# A nanobody against Prolectin

The starting design was a 115-residue nanobody directed at Prolectin (C-type lectin domain family 17, member A) from Percomorphaceae. All structures and binding effects here were predicted by computer, not measured in a laboratory. Residues are numbered sequentially along each chain, not by an antibody scheme.

Target: METKWKDDNVTRAQWSIDQYCPKDNNRRTCKACQSGWLNSTSICYAVNNAERSYHKTWEEARENCTGKNSDLAVIVNEAQKKFTTDNSWSSSGISGYWIGLKVEDGRWKWVDGTNLTNDSWIEPPVNGRCATSLQSQGWRSVNCADKNAWICGKKALSV

Starting nanobody: QVQLVESGGALVQPGGSLRLSCAASGFTIRDALLRWYRQAPGKEREWVAGMLPRSDSTSYEDSVKGRFTISRDDARNTVYLQMNSLKPEDTAVYYCNVQGNDDYWGQGTQVTVSS

Modelled complex:
Amino acid sequence: METKWKDDNVTRAQWSIDQYCPKDNNRRTCKACQSGWLNSTSICYAVNNAERSYHKTWEEARENCTGKNSDLAVIVNEAQKKFTTDNSWSSSGISGYWIGLKVEDGRWKWVDGTNLTNDSWIEPPVNGRCATSLQSQGWRSVNCADKNAWICGKKALSV
Amino acid sequence: QVQLVESGGALVQPGGSLRLSCAASGFTIRDALLRWYRQAPGKEREWVAGMLPRSDSTSYEDSVKGRFTISRDDARNTVYLQMNSLKPEDTAVYYCNVQGNDDYWGQGTQVTVSS
Repeated sequence: METKWKDDNVTRAQWSIDQYCPKDNNRRTCKACQSGWLNSTSICYAVNNAERSYHKTWEEARENCTGKNSDLAVIVNEAQKKFTTDNSWSSSGISGYWIGLKVEDGRWKWVDGTNLTNDSWIEPPVNGRCATSLQSQGWRSVNCADKNAWICGKKALSV
Repeated sequence: QVQLVESGGALVQPGGSLRLSCAASGFTIRDALLRWYRQAPGKEREWVAGMLPRSDSTSYEDSVKGRFTISRDDARNTVYLQMNSLKPEDTAVYYCNVQGNDDYWGQGTQVTVSS
């Protein structure tokens, strides 16, 4: 079996085919994102707004996303920021949604290893802090051990 | 294919109530972002309310909070907007929006609140 899961789009697409390419009248119609994920700006997003008892620390939320062949959302431009923030709704019991931004070595770093490029989007880095998104408030620096809702993201398939 | 059939728009007096319905076919609303928008004459379409996929999480534009309630019935594949304490400024065409991989819109239903 293939050993290059992340870089082998053909193998990954084949074992995901039923979620991305559902049958309708004996025809498969392929979608850029799996069922239940939102397609915007060529990224598939899952907004995980579980009740407070199911909230997760940043690391637990990241593990949830990687278990779905994704990661916590990486946001690199204004359009991505607008979409994810607009859908980070403040429901009862939700004070934030984890995104894939964490302080490492005194810098804000995305889960893909790149650095935050727009410093104005969040408070200065403090060790032990991770970023949340919330509608109307934008991004906030909070303790990574806090329990929050979360947003997963992954690149949309070309269809 | 996806069809969104809106109903419930009417002429009402200030202080009245209406319930808008948006029946979906060809798409399971449980898996989609559900939204209501409205467009008053000569104005841009504006967001009113939303409901996240697979969730009871909702959000509302400030001027309708406490008066409007978005809900859904997954068994009937229908999304609703309950509008209470209606005001003349709520007069608009109301649009149902369903977004997942694709972004679908209803034809709109007219709500008129006469002063």

CDR1 rested on target Gly36, Leu38 and Trp89, while CDR2 lay across Leu38, Val47, Asn49, Trp89 and Ser91. CDR3 reached target Phe83, Asn39 and the loop from Lys31 to Cys33. Every swap was in the binder, and each mutant was compared with the reference, the best design up to that point.

## The surface around target Trp89

The first mutant combined Met51 to Trp, Leu52 to Phe and Gly100 to Ile, and predicted affinity fell sharply. No reliable binding pose emerged. Leu52 had packed against target Val47, Asn49 and Trp89, Met51 had grazed Trp89, and Gly100 had hydrogen-bonded to Asn39, backbone to backbone. All three swaps added bulk, so crowding was a possible cause.

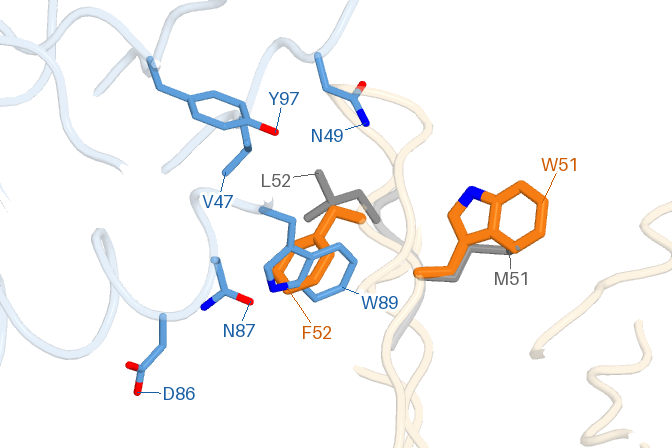
Leu52 to Phe and Met51 to Trp, overlaid on the reference pose near target Val47, Asn49 and Trp89, with old side chains gray, new ones orange and target residues blue. Dashes in these pictures mark polar contacts in a single prediction; some don't hold up in repeat predictions, and the text doesn't count them.

Leu33 to Phe with Asp102 to Ser was predicted to be very harmful, and the model could not settle on a complex. Leu33 had sat against target Leu38 and Trp89, where a rigid ring might fit poorly. Serine also lacked the charge for Asp102's salt bridge with target Lys31.

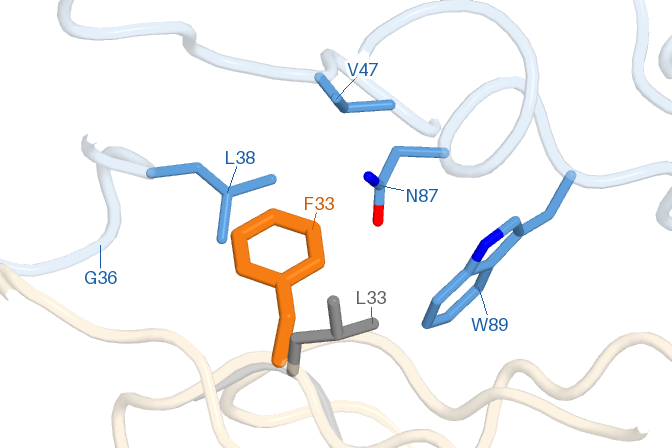
Leu33 to Phe beside target Leu38 and Trp89.

With Leu33 to Val, Arg54 to His and Ser57 to Tyr, predicted affinity was far lower. The pose was uncertain. Valine shortened the side chain facing target Leu38 and Trp89, and tyrosine replaced a compact hydrogen-bonding partner of Asn49 and Ser91. Arg54 had only brushed target Ser35 and Gly36.

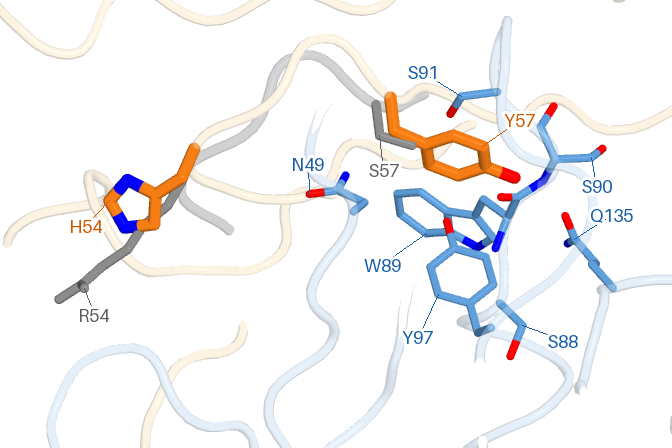
Ser57 to Tyr and Arg54 to His, overlaid on the reference pose, with target Asn49 and Ser91.

Predicted affinity also decreased steeply for Leu52 to Phe, Ser57 to Met and Ser59 to Arg. No dependable placement was found. Methionine lacked the hydroxyl suited to target Asn49 and Ser91, and arginine put a long, charged chain where Ser59 had touched Trp89.

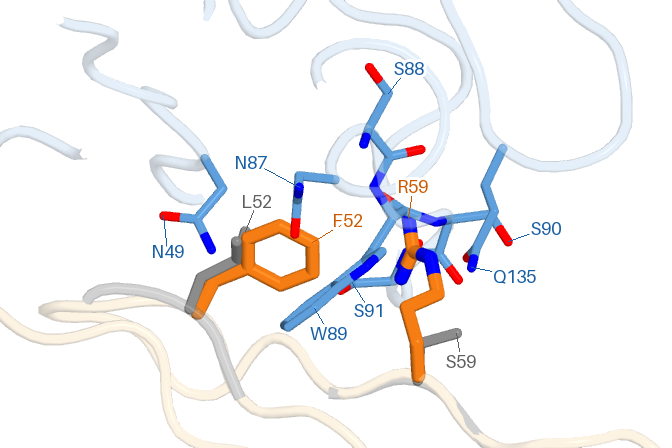
Leu52 to Phe and Ser59 to Arg, overlaid on the reference pose near target Asn49 and Trp89.

Leu52 to Trp, Ser57 to Trp and Ser59 to Ile together were predicted to do great harm. The binding mode was unresolved. Three larger hydrophobic side chains may have overfilled the partly polar surface around target Asn49 and Trp89.

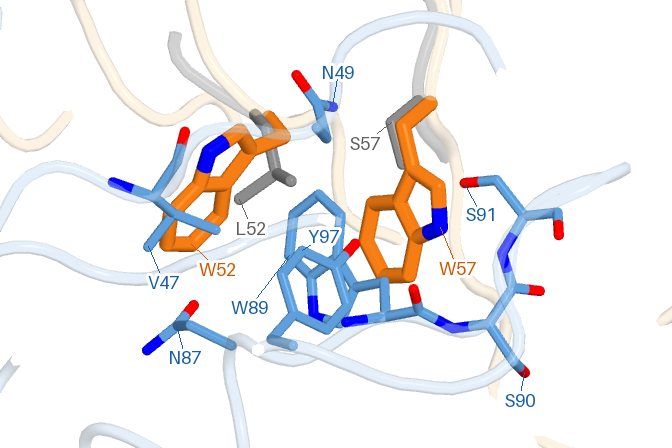
Leu52 to Trp and Ser57 to Trp, overlaid on the reference pose near target Asn49, Trp89 and Ser91.

A mutant carrying Leu33 to Trp, Arg54 to Asn and Ser59 to Gln had much lower predicted affinity. It gave no trustworthy structure. With both larger and smaller replacements now seen in poor mutants, leucine's shape seemed to suit target Leu38 and Trp89, although no swap had been tested alone.

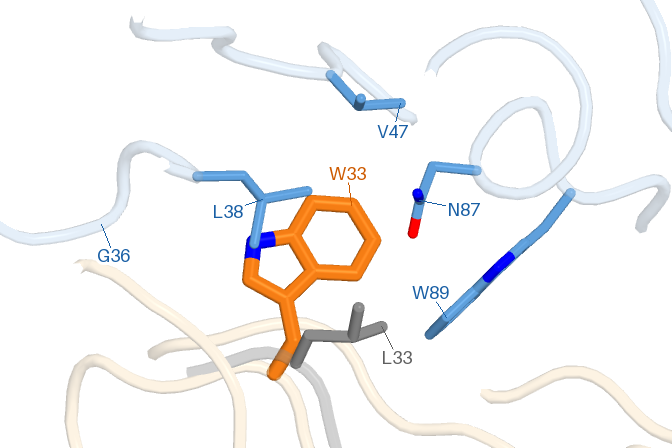
Leu33 to Trp beside target Leu38, Val47 and Trp89.

## The target's Lys31 loop and the CDR2 flank

Gly50 to Phe, Pro53 to His and Asn101 to Ala caused a large decrease in predicted affinity. The nanobody could not be placed with confidence. Asn101 had packed against target Lys31 and Cys33 and hydrogen-bonded to the backbone of Ala32 and Cys33, using an amide that alanine lacked. The other swaps added bulk by target Trp89 and replaced the proline resting on Leu38.

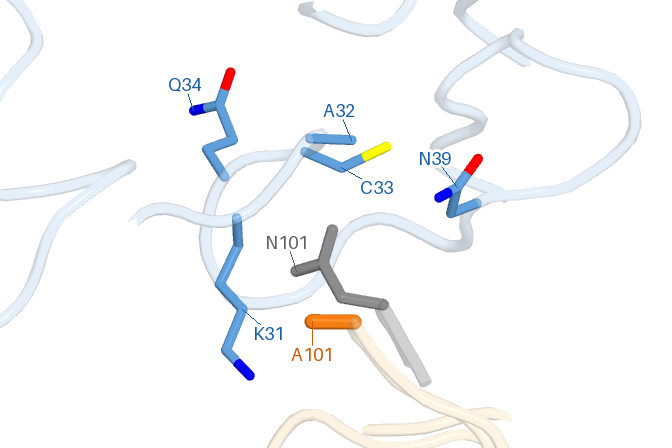
Asn101 to Ala, overlaid on the reference pose near target Lys31, Ala32 and Cys33.

Pairing Gly50 to Ile with Ser59 to Gly was predicted to be strongly harmful, leaving no clear pose. Gly50 had just skimmed target Trp89, perhaps with little room for a branched side chain. Glycine at 59 removed a side chain that had packed on the same tryptophan.

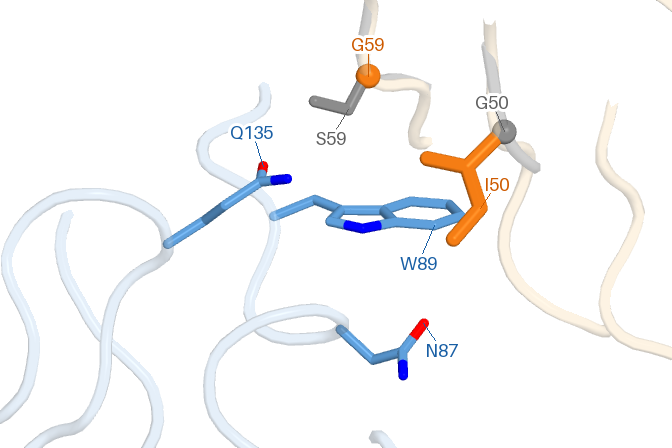
Gly50 to Ile and Ser59 to Gly, overlaid on the reference pose near target Trp89 and Gln135.

For Asp31 to Tyr plus Asn101 to Phe, predicted affinity was again far lower. The arrangement of the complex was doubtful. Tyrosine added bulk where Asp31 had met target Gly36, and phenylalanine had no polar group to offer the backbone of Ala32 and Cys33.

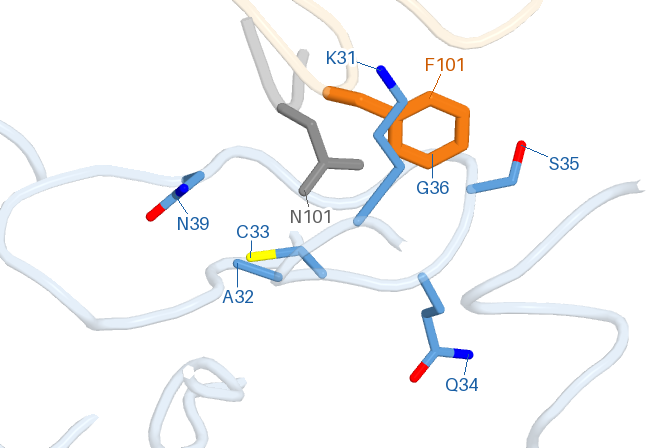
Asn101 to Phe, overlaid on the reference pose near target Lys31, Cys33 and Asn39.

Thr58 to Arg with Asn101 to Gly brought a heavy loss of predicted affinity and no convincing pose. Thr58 had made only glancing contact with target Trp89 and Ser91, so losing Asn101's hold on the Lys31 loop seemed the likelier cause.

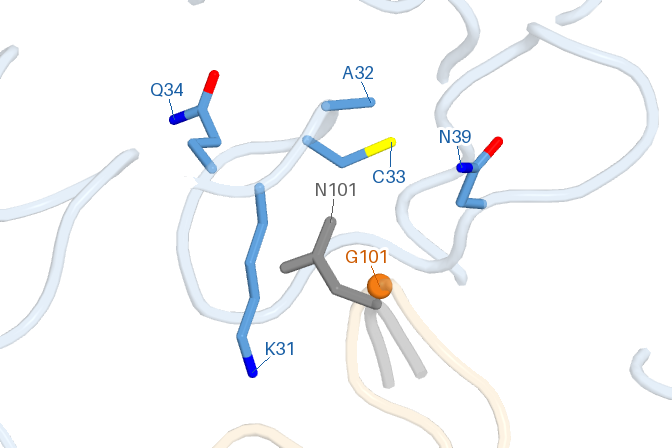
Asn101 to Gly beside target Lys31, Ala32 and Cys33.

## From target Ser35 to Phe83

With Asp31 to Asn, Ser57 to Thr and Gln99 to Leu, predicted affinity increased. Asp31 had packed against target Gly36, whereas Asn31, whose amide can donate as well as accept, hydrogen-bonded to Ser35. Leu99 kept the contact with target Phe83, and its nonpolar chain plausibly suited that ring better than glutamine did. Thr57 retained the bond to target Asn49 but not to Ser91, and Pro53 no longer packed on Leu38. No swap could be credited alone, and all three entered the new reference.

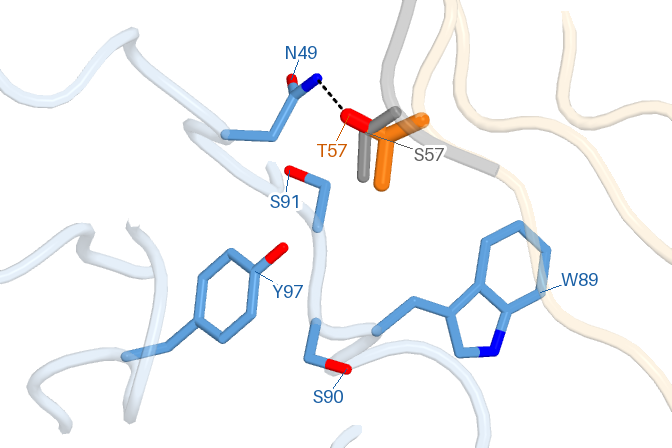
Ser57 to Thr beside target Asn49 and Ser91.

On that background, Leu33 to Phe, Arg54 to Ser and Asn101 to Ser were predicted to be very harmful. No firm pose remained. Leu33's packing on target Leu38 and Trp89 may have been disturbed, and serine, though polar, was perhaps too short to bond to the backbone of Ala32 and Cys33.

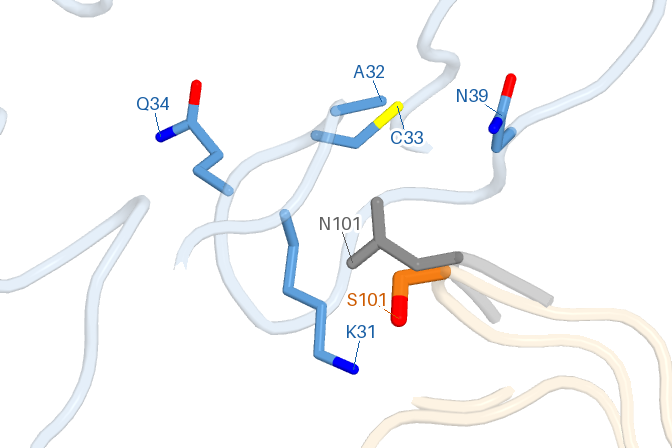
Asn101 to Ser, overlaid on the reference pose near target Ala32, Cys33 and Asn39.

Predicted affinity dropped steeply with Leu52 to Arg and Asn101 to Leu. The model offered no credible complex. Arginine brought a charge to target Val47 and Trp89, while leucine roughly matched asparagine's size but could not reproduce its side-chain hydrogen bonds.

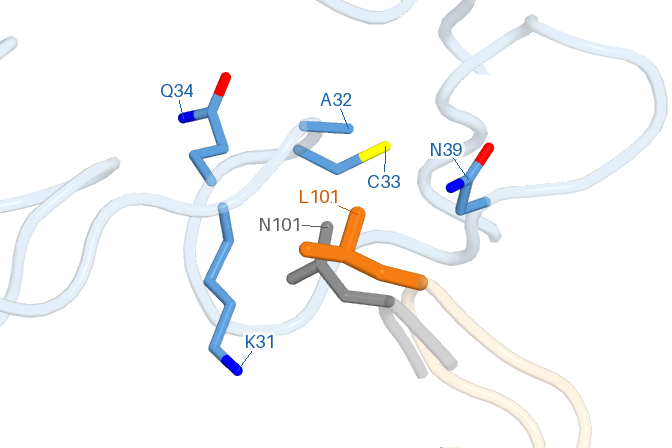
Asn101 to Leu, overlaid on the reference pose near target Lys31, Ala32 and Cys33.

## Target Asn87, Trp89 and Tyr97

Leu52 to Tyr with Thr57 to Ser gave much higher predicted affinity. Tyr52 preserved leucine's packing on target Val47, Asn49 and Trp89, and added hydrogen bonds to Tyr97 and the backbone of Asn87 and Trp89. Ser57 kept the bond to target Asn49 with less packing. Elsewhere, binder Leu33 gained contact with target Asn87, and binder Arg35 bonded to Asn87 and packed on Trp89, while Ser59 lost a bond to target Gln135.

Since Ser57 merely restored the starting residue, tyrosine was the likelier source of the gain. Its ring-mounted hydroxyl, absent from phenylalanine, tryptophan and arginine, may have been what suited this site. This mutant became the reference.

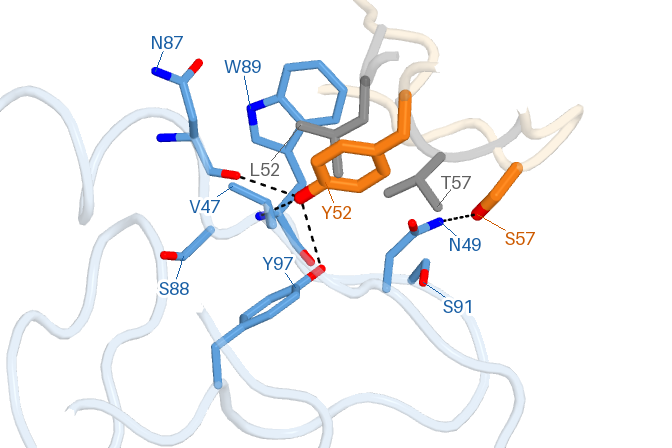
Leu52 to Tyr and Thr57 to Ser among target Asn49, Asn87, Trp89 and Tyr97.

Arg35 to Gln, Met51 to Arg and Gly100 to Tyr lowered predicted affinity greatly, and the pose became unreliable. Glutamine may have fallen short of Arg35's contacts with target Asn87 and Trp89, near which Met51 had made only slight contact. Replacing Gly100 might also have strained the backbone bond to target Asn39.

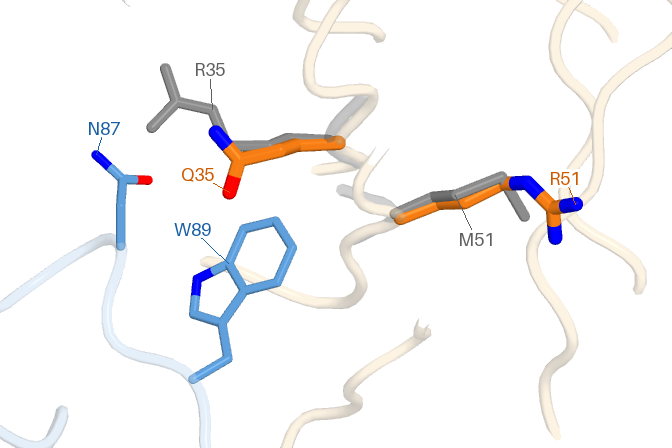
Arg35 to Gln and Met51 to Arg, overlaid on the reference pose near target Asn87 and Trp89.

Tyr52 to Leu, Pro53 to Ala and Leu99 to Gln were predicted to be highly harmful, with no well-defined complex. The swaps removed tyrosine's hydroxyl and returned a polar side chain to target Phe83. Yet the starting design had held a pose with Leu52 and Gln99, and Pro53 had only grazed target Gly36 and Leu38. Contacts alone did not explain this, though proline may have shaped CDR2.

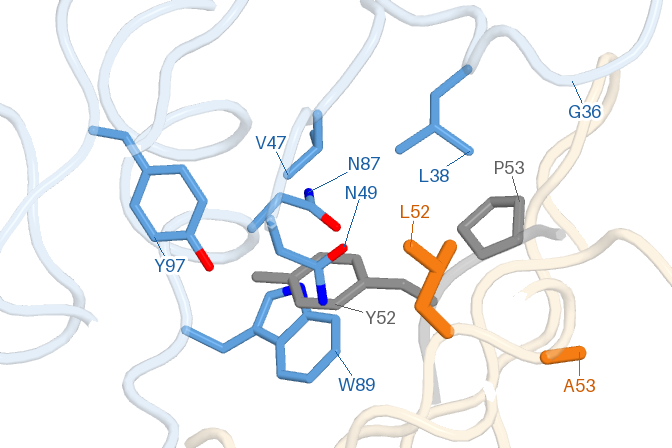
Tyr52 to Leu and Pro53 to Ala near target Leu38, Trp89 and Tyr97.

## What the target favored

The best design carried Asp31 to Asn, Leu52 to Tyr and Gln99 to Leu. Its modelled interface was confident, and its predicted affinity was far higher than at the start.

Best nanobody: QVQLVESGGALVQPGGSLRLSCAASGFTIRNALLRWYRQAPGKEREWVAGMYPRSDSTSYEDSVKGRFTISRDDARNTVYLQMNSLKPEDTAVYYCNVLGNDDYWGQGTQVTVSS

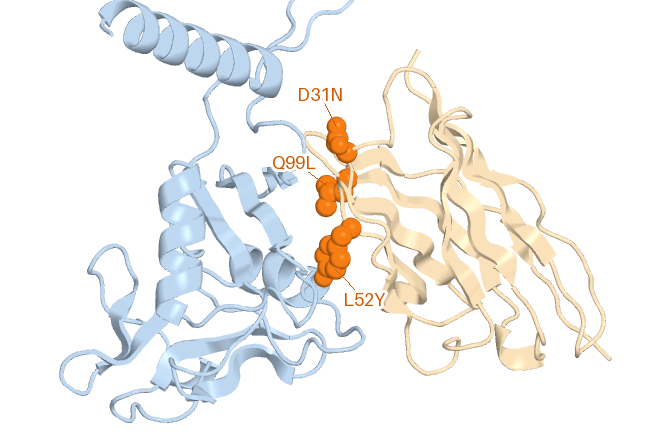
The final complex, with the target pale blue, the binder pale orange and side chains that differ from the start as orange spheres.

The predictions favored surrounding target Trp89 with binder Leu33, Arg35, framework Trp47, Ser59 and Tyr52, which combined aromatic packing with hydrogen bonding. They also favored a small hydroxyl side chain at 57 for target Asn49, a neutral amide at 31 for Ser35, and a nonpolar side chain at 99 for Phe83. In CDR3, the model supported keeping Gly100 by target Asn39, Asn101 against the backbone of Ala32 and Cys33, and a negative charge at 102 for Lys31.

The predictions argued against resizing Leu33, replacing Pro53 or Asn101, and adding bulk at 50, 51, 59 or 100 or a large side chain at 57. Because swaps always came in groups, these warnings applied more firmly to the combinations than to any single residue.